# Editing a nanobody against a Thermoproteota PRC-barrel protein

The target was a PRC-barrel domain-containing protein from Thermoproteota.

Target sequence: MDSQIYQSRRKGYSIIDHRFEGRSLEVYTIDGEKLIGLVDEVAAHEIGMYVENNPIIIERASILYMVSGLSDLHGSSECCEKEYILDEDFIGVDVELRLINGQEIGGRIVKITKNEIGIAQGNRALIIPRSKISFIRVGGR

Starting nanobody, numbered sequentially along the chain: QLQLVESGGGLVQAGGSMRLSCAASRNVIIYWMGWHRQAPGKQRELVAKIKRRKIRYADSVKGRFTISRDNTKNTVYLQMNSLKVEDTAVYYCAALVLEDYILYWGQGTQVTVSS

All structures, and every effect of an edit on binding, were computed rather than measured.

## 1. I30Q/R52Y/L98Q

Consider I30Q/R52Y/L98Q. Relative to the starting design, predicted affinity fell sharply. Originally, binder I30 lay against target P55, binder R52 formed salt bridges with target D87 and D89, and binder L98 touched target G22 and L38. The variant could not be placed reliably. Losing both hydrophobic contact and charge pairing plausibly hurt, but no single edit could be blamed.

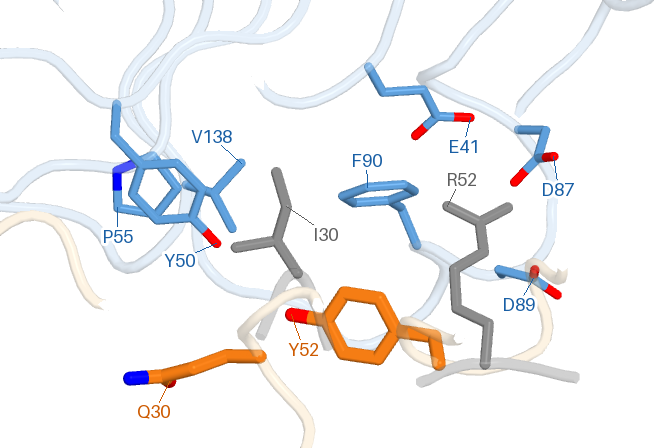
R52Y and I30Q, with old side chains gray, new ones orange, and target residues including Y50, P55, D87 and D89 blue. The close-ups each come from a single predicted structure, whose polar contacts are dashed; the description keeps to bonds found in a majority of the models.

## 2. I30L

My guess, going by the prediction, is that I30L strengthened binding greatly. This CDR1 residue kept its backbone hydrogen bond to target Y50, and its packing spread from target P55 to include I57, F90 and V138. Leucine branches farther from the backbone than isoleucine, which probably suited this hydrophobic patch. Binder Y31 also gained contact with target P55, and binder K51 a hydrogen bond to target Y50. This became the best design so far.

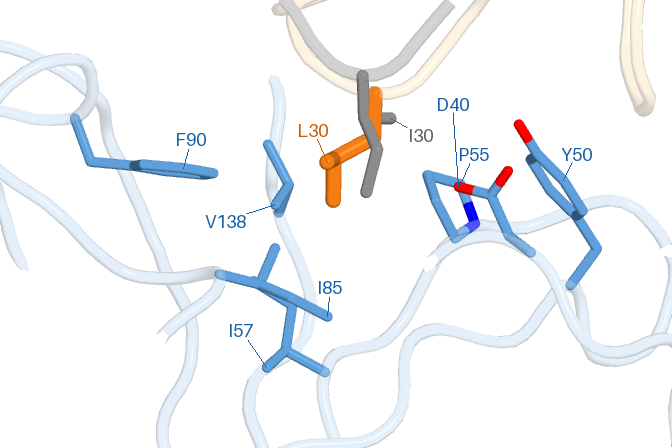
I30L with target Y50, P55, I57, F90 and V138.

## 3. I55T/V97A/L98N

I55T/V97A/L98N is worth a look, because it hardly moved predicted binding. Binder position 55 had no lasting target contact either way. In CDR3, A97 still met target Y50 and added a backbone hydrogen bond to it, while N98 only grazed target G22, where leucine had covered G22, L38 and Y50. Gains and losses may have cancelled. The edits were not kept.

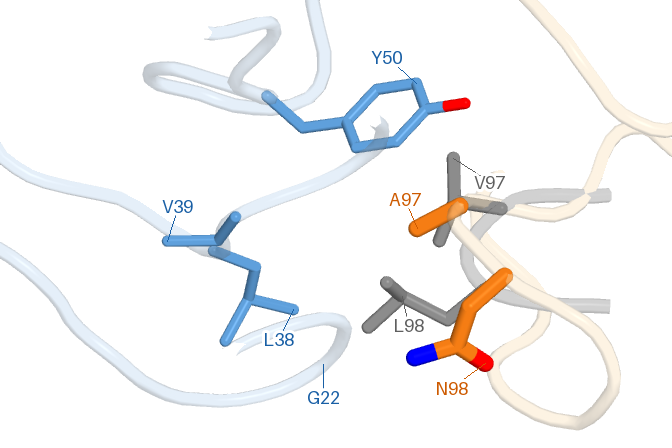
L98N and V97A with target G22, L38 and Y50.

## 4. L30D/R53G/R56K

Predicted binding after L30D/R53G/R56K deteriorated badly, and no reliable complex emerged. Binder L30 had occupied the hydrophobic patch, where a charge would probably be costly to bury. Glycine also removed the side chain that paired binder R53 with target D87 and D89, while binder R56 had no steady contact. The first two edits were the likelier causes.

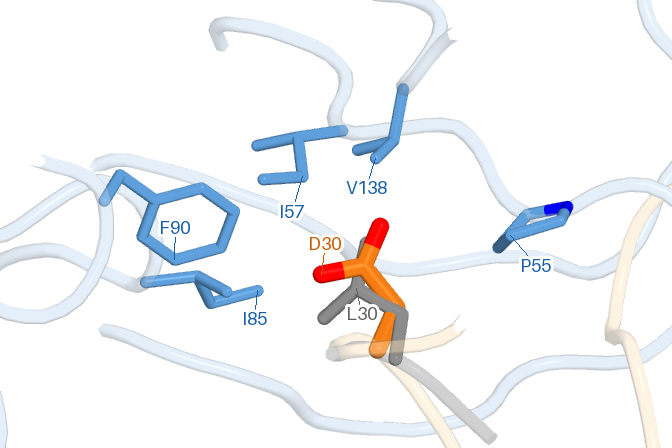
L30D laid onto the earlier design's pose, with target P55, I57, F90 and V138.

## 5. L96E

With L96E, the binder was predicted to hold the target about as firmly. Neither side chain at this CDR3 position engaged the target consistently, which may be why a charge was tolerated. Binder R52 picked up a salt bridge to target E41 without evident benefit, and the I30L design stayed in place.

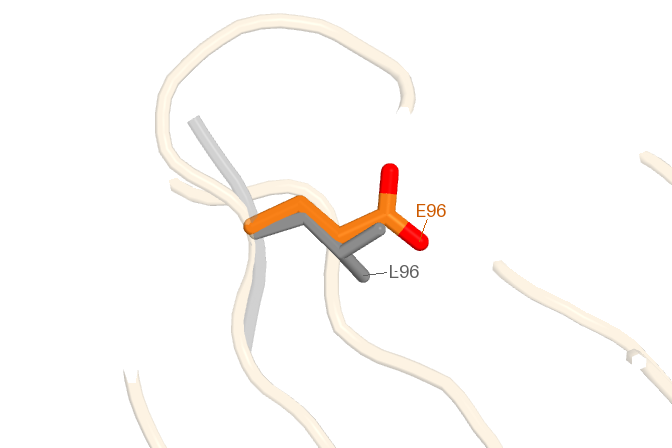
L96E, with no target residue near enough to draw.

## 6. I29F

Consider I29F. Relative to the best design so far, modelled affinity was essentially unchanged. The CDR1 ring kept isoleucine's contacts with target D89 and F90 and added V93, which binder N27 released as it found other partners. The extra bulk seemed merely to redistribute contacts, and the edit was dropped.

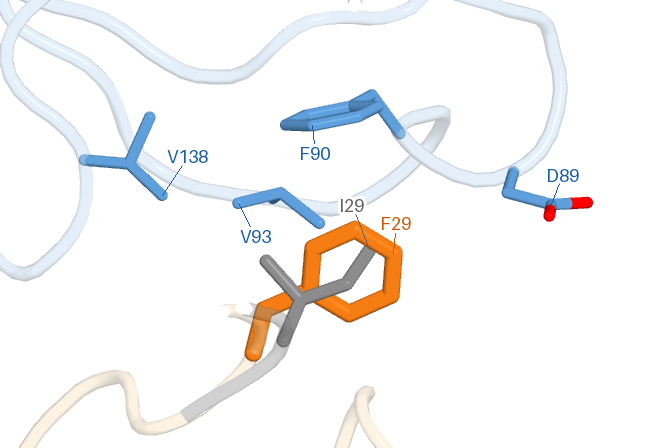
I29F with target D89, F90, V93 and V138.

## 7. L96P/V97A/L98N

My reading of the prediction is that L96P/V97A/L98N strengthened binding by a wide margin. Binder P96 only brushed target Y50, and binder A97 stayed against that ring. Binder N98 gave up leucine's contacts with target L38 and Y50 but hydrogen-bonded to the backbone of target G22. Binder K51 and R52 gained salt bridges to target E41, although binder L30 and K51 lost their hydrogen bonds to target Y50.

Design 3 had carried V97A/L98N without benefit, so proline may have shaped the loop to position the asparagine. That design also contained I55T, however, so the comparison was imperfect. All three edits joined I30L in the best design so far.

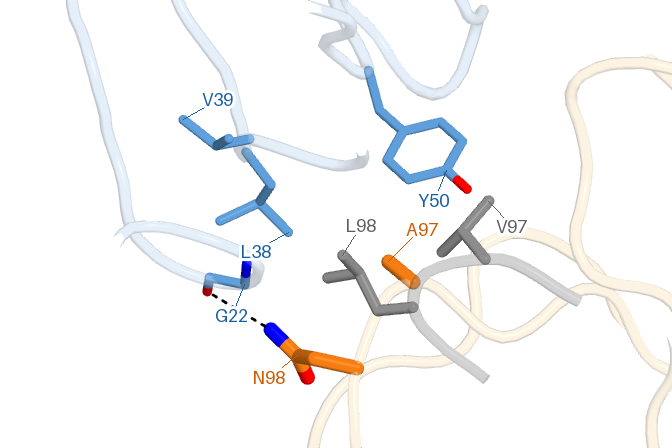
L98N and V97A with target G22, L38, V39 and Y50.

## 8. W32F/N98L/Y104H

W32F/N98L/Y104H is worth a look, because it severely impaired predicted binding. Beforehand, binder W32 had skimmed target D40 and Y50, binder N98 had bonded to target G22, and binder Y104 had engaged target N53 and N54. Leucine cannot supply a side-chain hydrogen bond, but without a trustworthy pose the cause remained open.

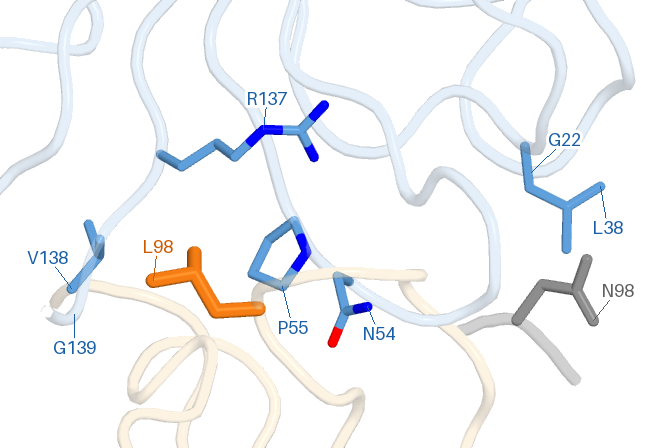
N98L laid onto the earlier design's pose, with target residues including G22 and L38.

## 9. P96S/A97L/N98L

Modelled binding after P96S/A97L/N98L deteriorated greatly. Binder S96 made no steady contact, while the leucines packed more widely: binder L97 on target Y50 and N53, and binder L98 on target G22, L38 and Y50. Hydrogen bonds to target Y50 even returned. However, the bond to target G22 vanished, as did binder K51's salt bridge with target E41. Loop shape and specific polar contacts may have mattered more than added packing.

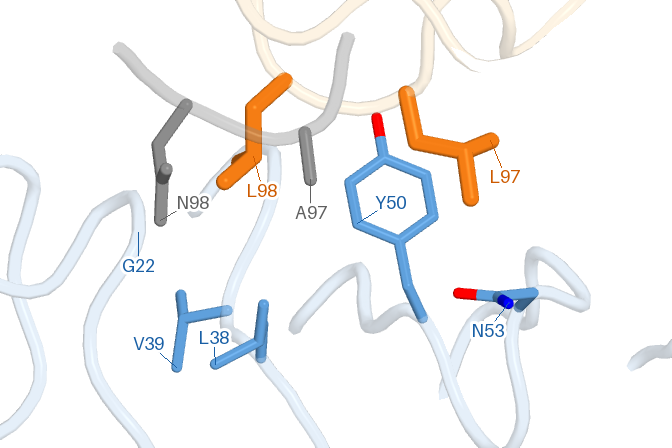
N98L and A97L with target G22, L38, Y50 and N53.

## 10. I29P

With I29P, the binder was predicted to hold the target far less firmly. Proline touched target F90 and V93 but abandoned target D89 and V138, and binder N27 also lost target V138. Since phenylalanine had been tolerated here earlier, proline's short reach or constrained backbone was a plausible cause.

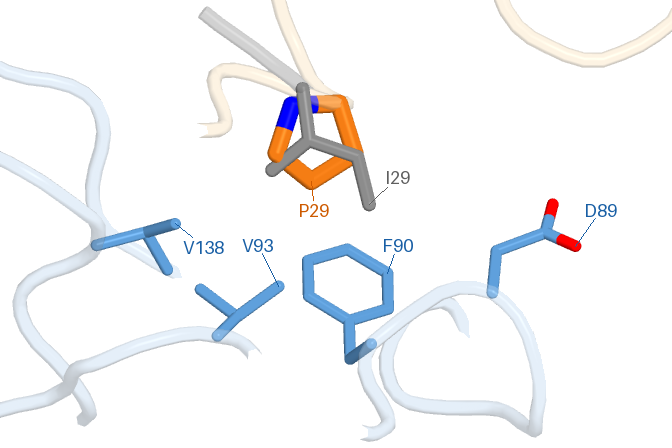
I29P with target D89, F90, V93 and V138.

## 11. L103D

Consider L103D. Against the best design so far, predicted affinity was much lower. This CDR3 leucine had rested on target Y50 and N53, with a backbone hydrogen bond to the latter. Aspartate held none of these contacts, and binder A97 and N98 lost their respective packing on target Y50 and bond to target G22. The leucine apparently helped seat the whole loop.

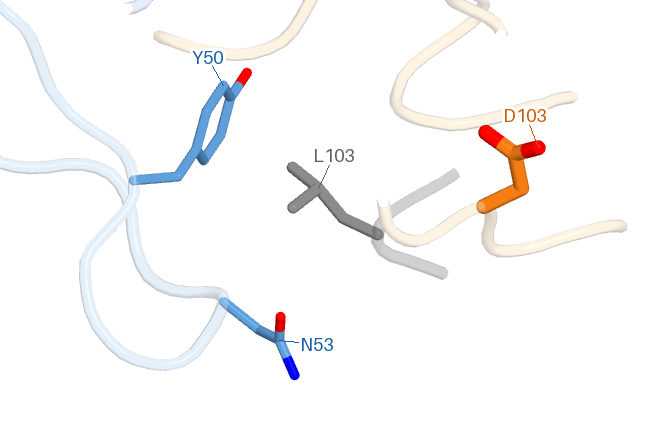
L103D with target Y50 and N53.

## 12. L103H

My guess from the modelling is that L103H weakened binding greatly. Histidine touched and hydrogen-bonded to target N53 but lost leucine's contact with target Y50. Binder A97 and N98 suffered the same losses as in design 11. Both results suggested a need for hydrophobic contact from this position to the target's tyrosine.

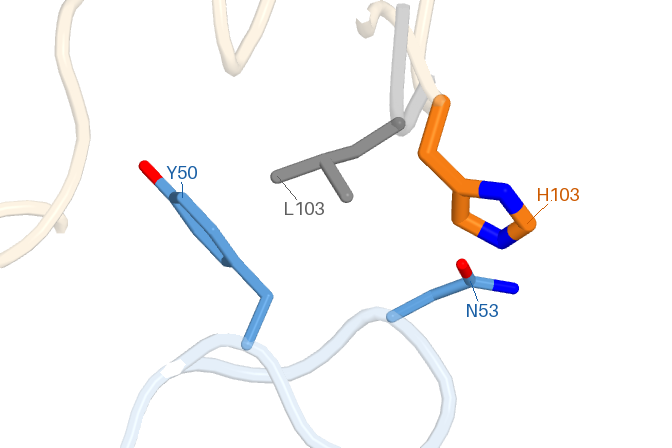
L103H with target Y50 and N53.

## 13. Y31P

Y31P is worth a look, because it heavily impaired computed binding. The CDR1 tyrosine had lain against target Y50 and P55, and the variant found no dependable binding mode. Proline removed the aromatic surface and may also have distorted the backbone beside binder L30.

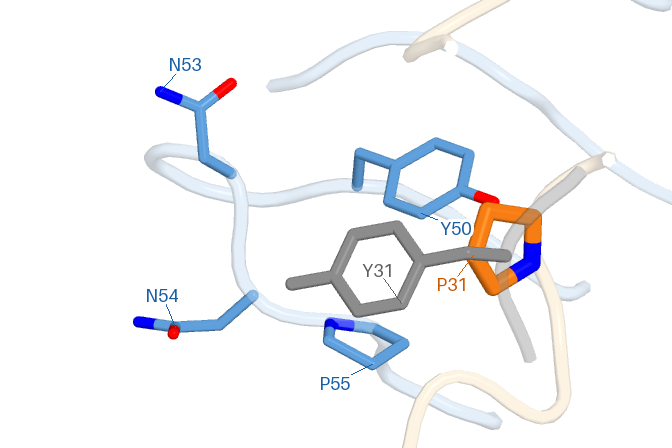
Y31P with target Y50, N53, N54 and P55.

## 14. N98Q

Predicted binding after N98Q deteriorated steeply. Glutamine lost the hydrogen bond to target G22 and made only glancing contact with target D40. Binder L103 also lost its backbone bond to target N53. The amide was the same but sat one methylene farther out, so side-chain length probably mattered as well as polarity.

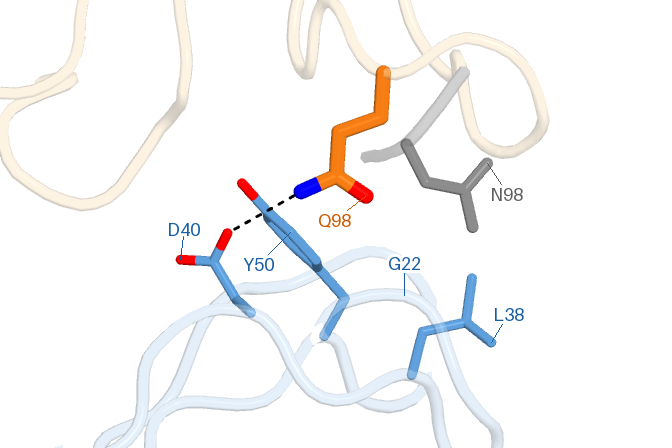
N98Q with target G22, L38, D40 and Y50.

## 15. Y31E/R52M/P96Y

With Y31E/R52M/P96Y, the binder was expected to hold the target much less firmly, and its placement was uncertain. Binder R52 in CDR2 had paired with target E41, D87 and D89 and bonded to the backbone of target I85, a role methionine could hardly fill. The binder also lost the Y31 ring and the P96 constraint, so any of the edits could have contributed.

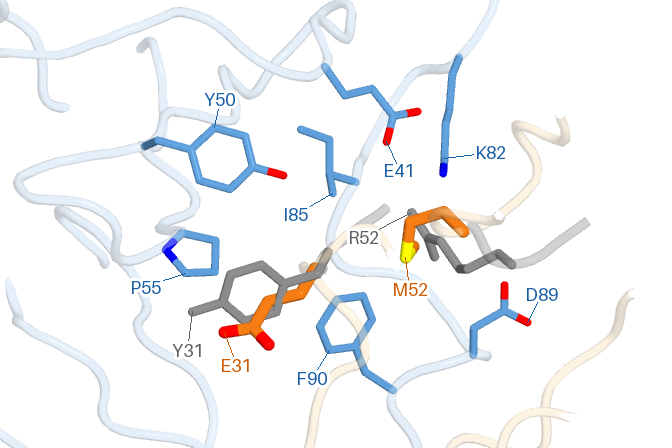
R52M and Y31E with target E41, Y50, P55, I85 and D89.

## 16. N27F/R52Y/P96L

Consider N27F/R52Y/P96L. Predicted affinity dropped far below that of the best design so far, with no convincing bound structure. Binder N27 had touched target V138, and binder P96 had grazed target Y50. Removing binder R52's charge from the acidic patch was a reasonable suspect, though that residue was never edited alone.

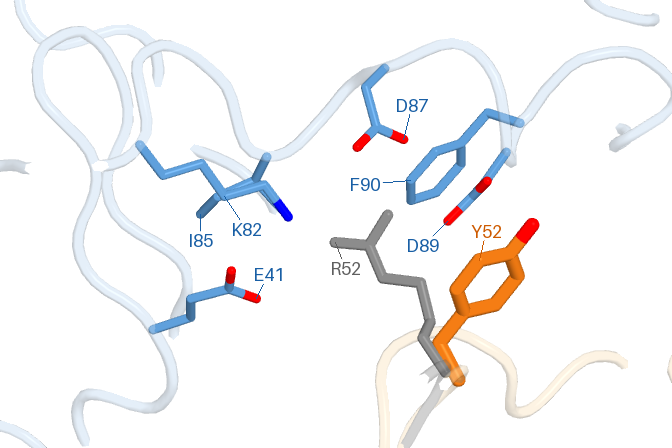
R52Y laid onto the earlier design's pose, with target E41, K82, D87 and D89.

## What the predictions favored

The best overall was design 7, carrying I30L/L96P/V97A/L98N, with far better predicted binding than the start.

Final sequence: QLQLVESGGGLVQAGGSMRLSCAASRNVILYWMGWHRQAPGKQRELVAKIKRRKIRYADSVKGRFTISRDNTKNTVYLQMNSLKVEDTAVYYCAAPANEDYILYWGQGTQVTVSS

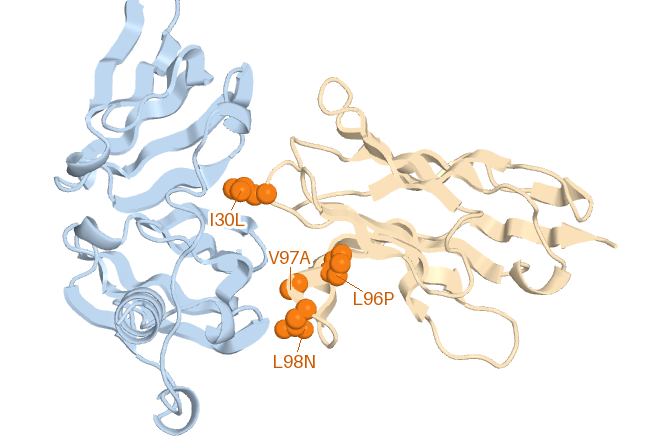
The final complex, with the target pale blue, the binder pale orange and side chains that differ from the start as orange spheres.

In CDR1, the predictions favored leucine at 30 against target P55, I57, F90 and V138, flanked by a sizeable hydrophobic residue at binder position 29 and tyrosine at 31. In CDR2, the positive K51, R52 and R53 faced the target's acidic D40, E41, D87 and D89, although the case for them rested on contacts and combined edits.

In CDR3, they favored P96, A97 and N98 together, with the asparagine reaching the backbone of target G22, plus binder L103 against target Y50 and N53. They disfavored proline at binder positions 29 and 31, glutamine at 98, aspartate or histidine at 103, and combinations that made position 30 polar or removed R52.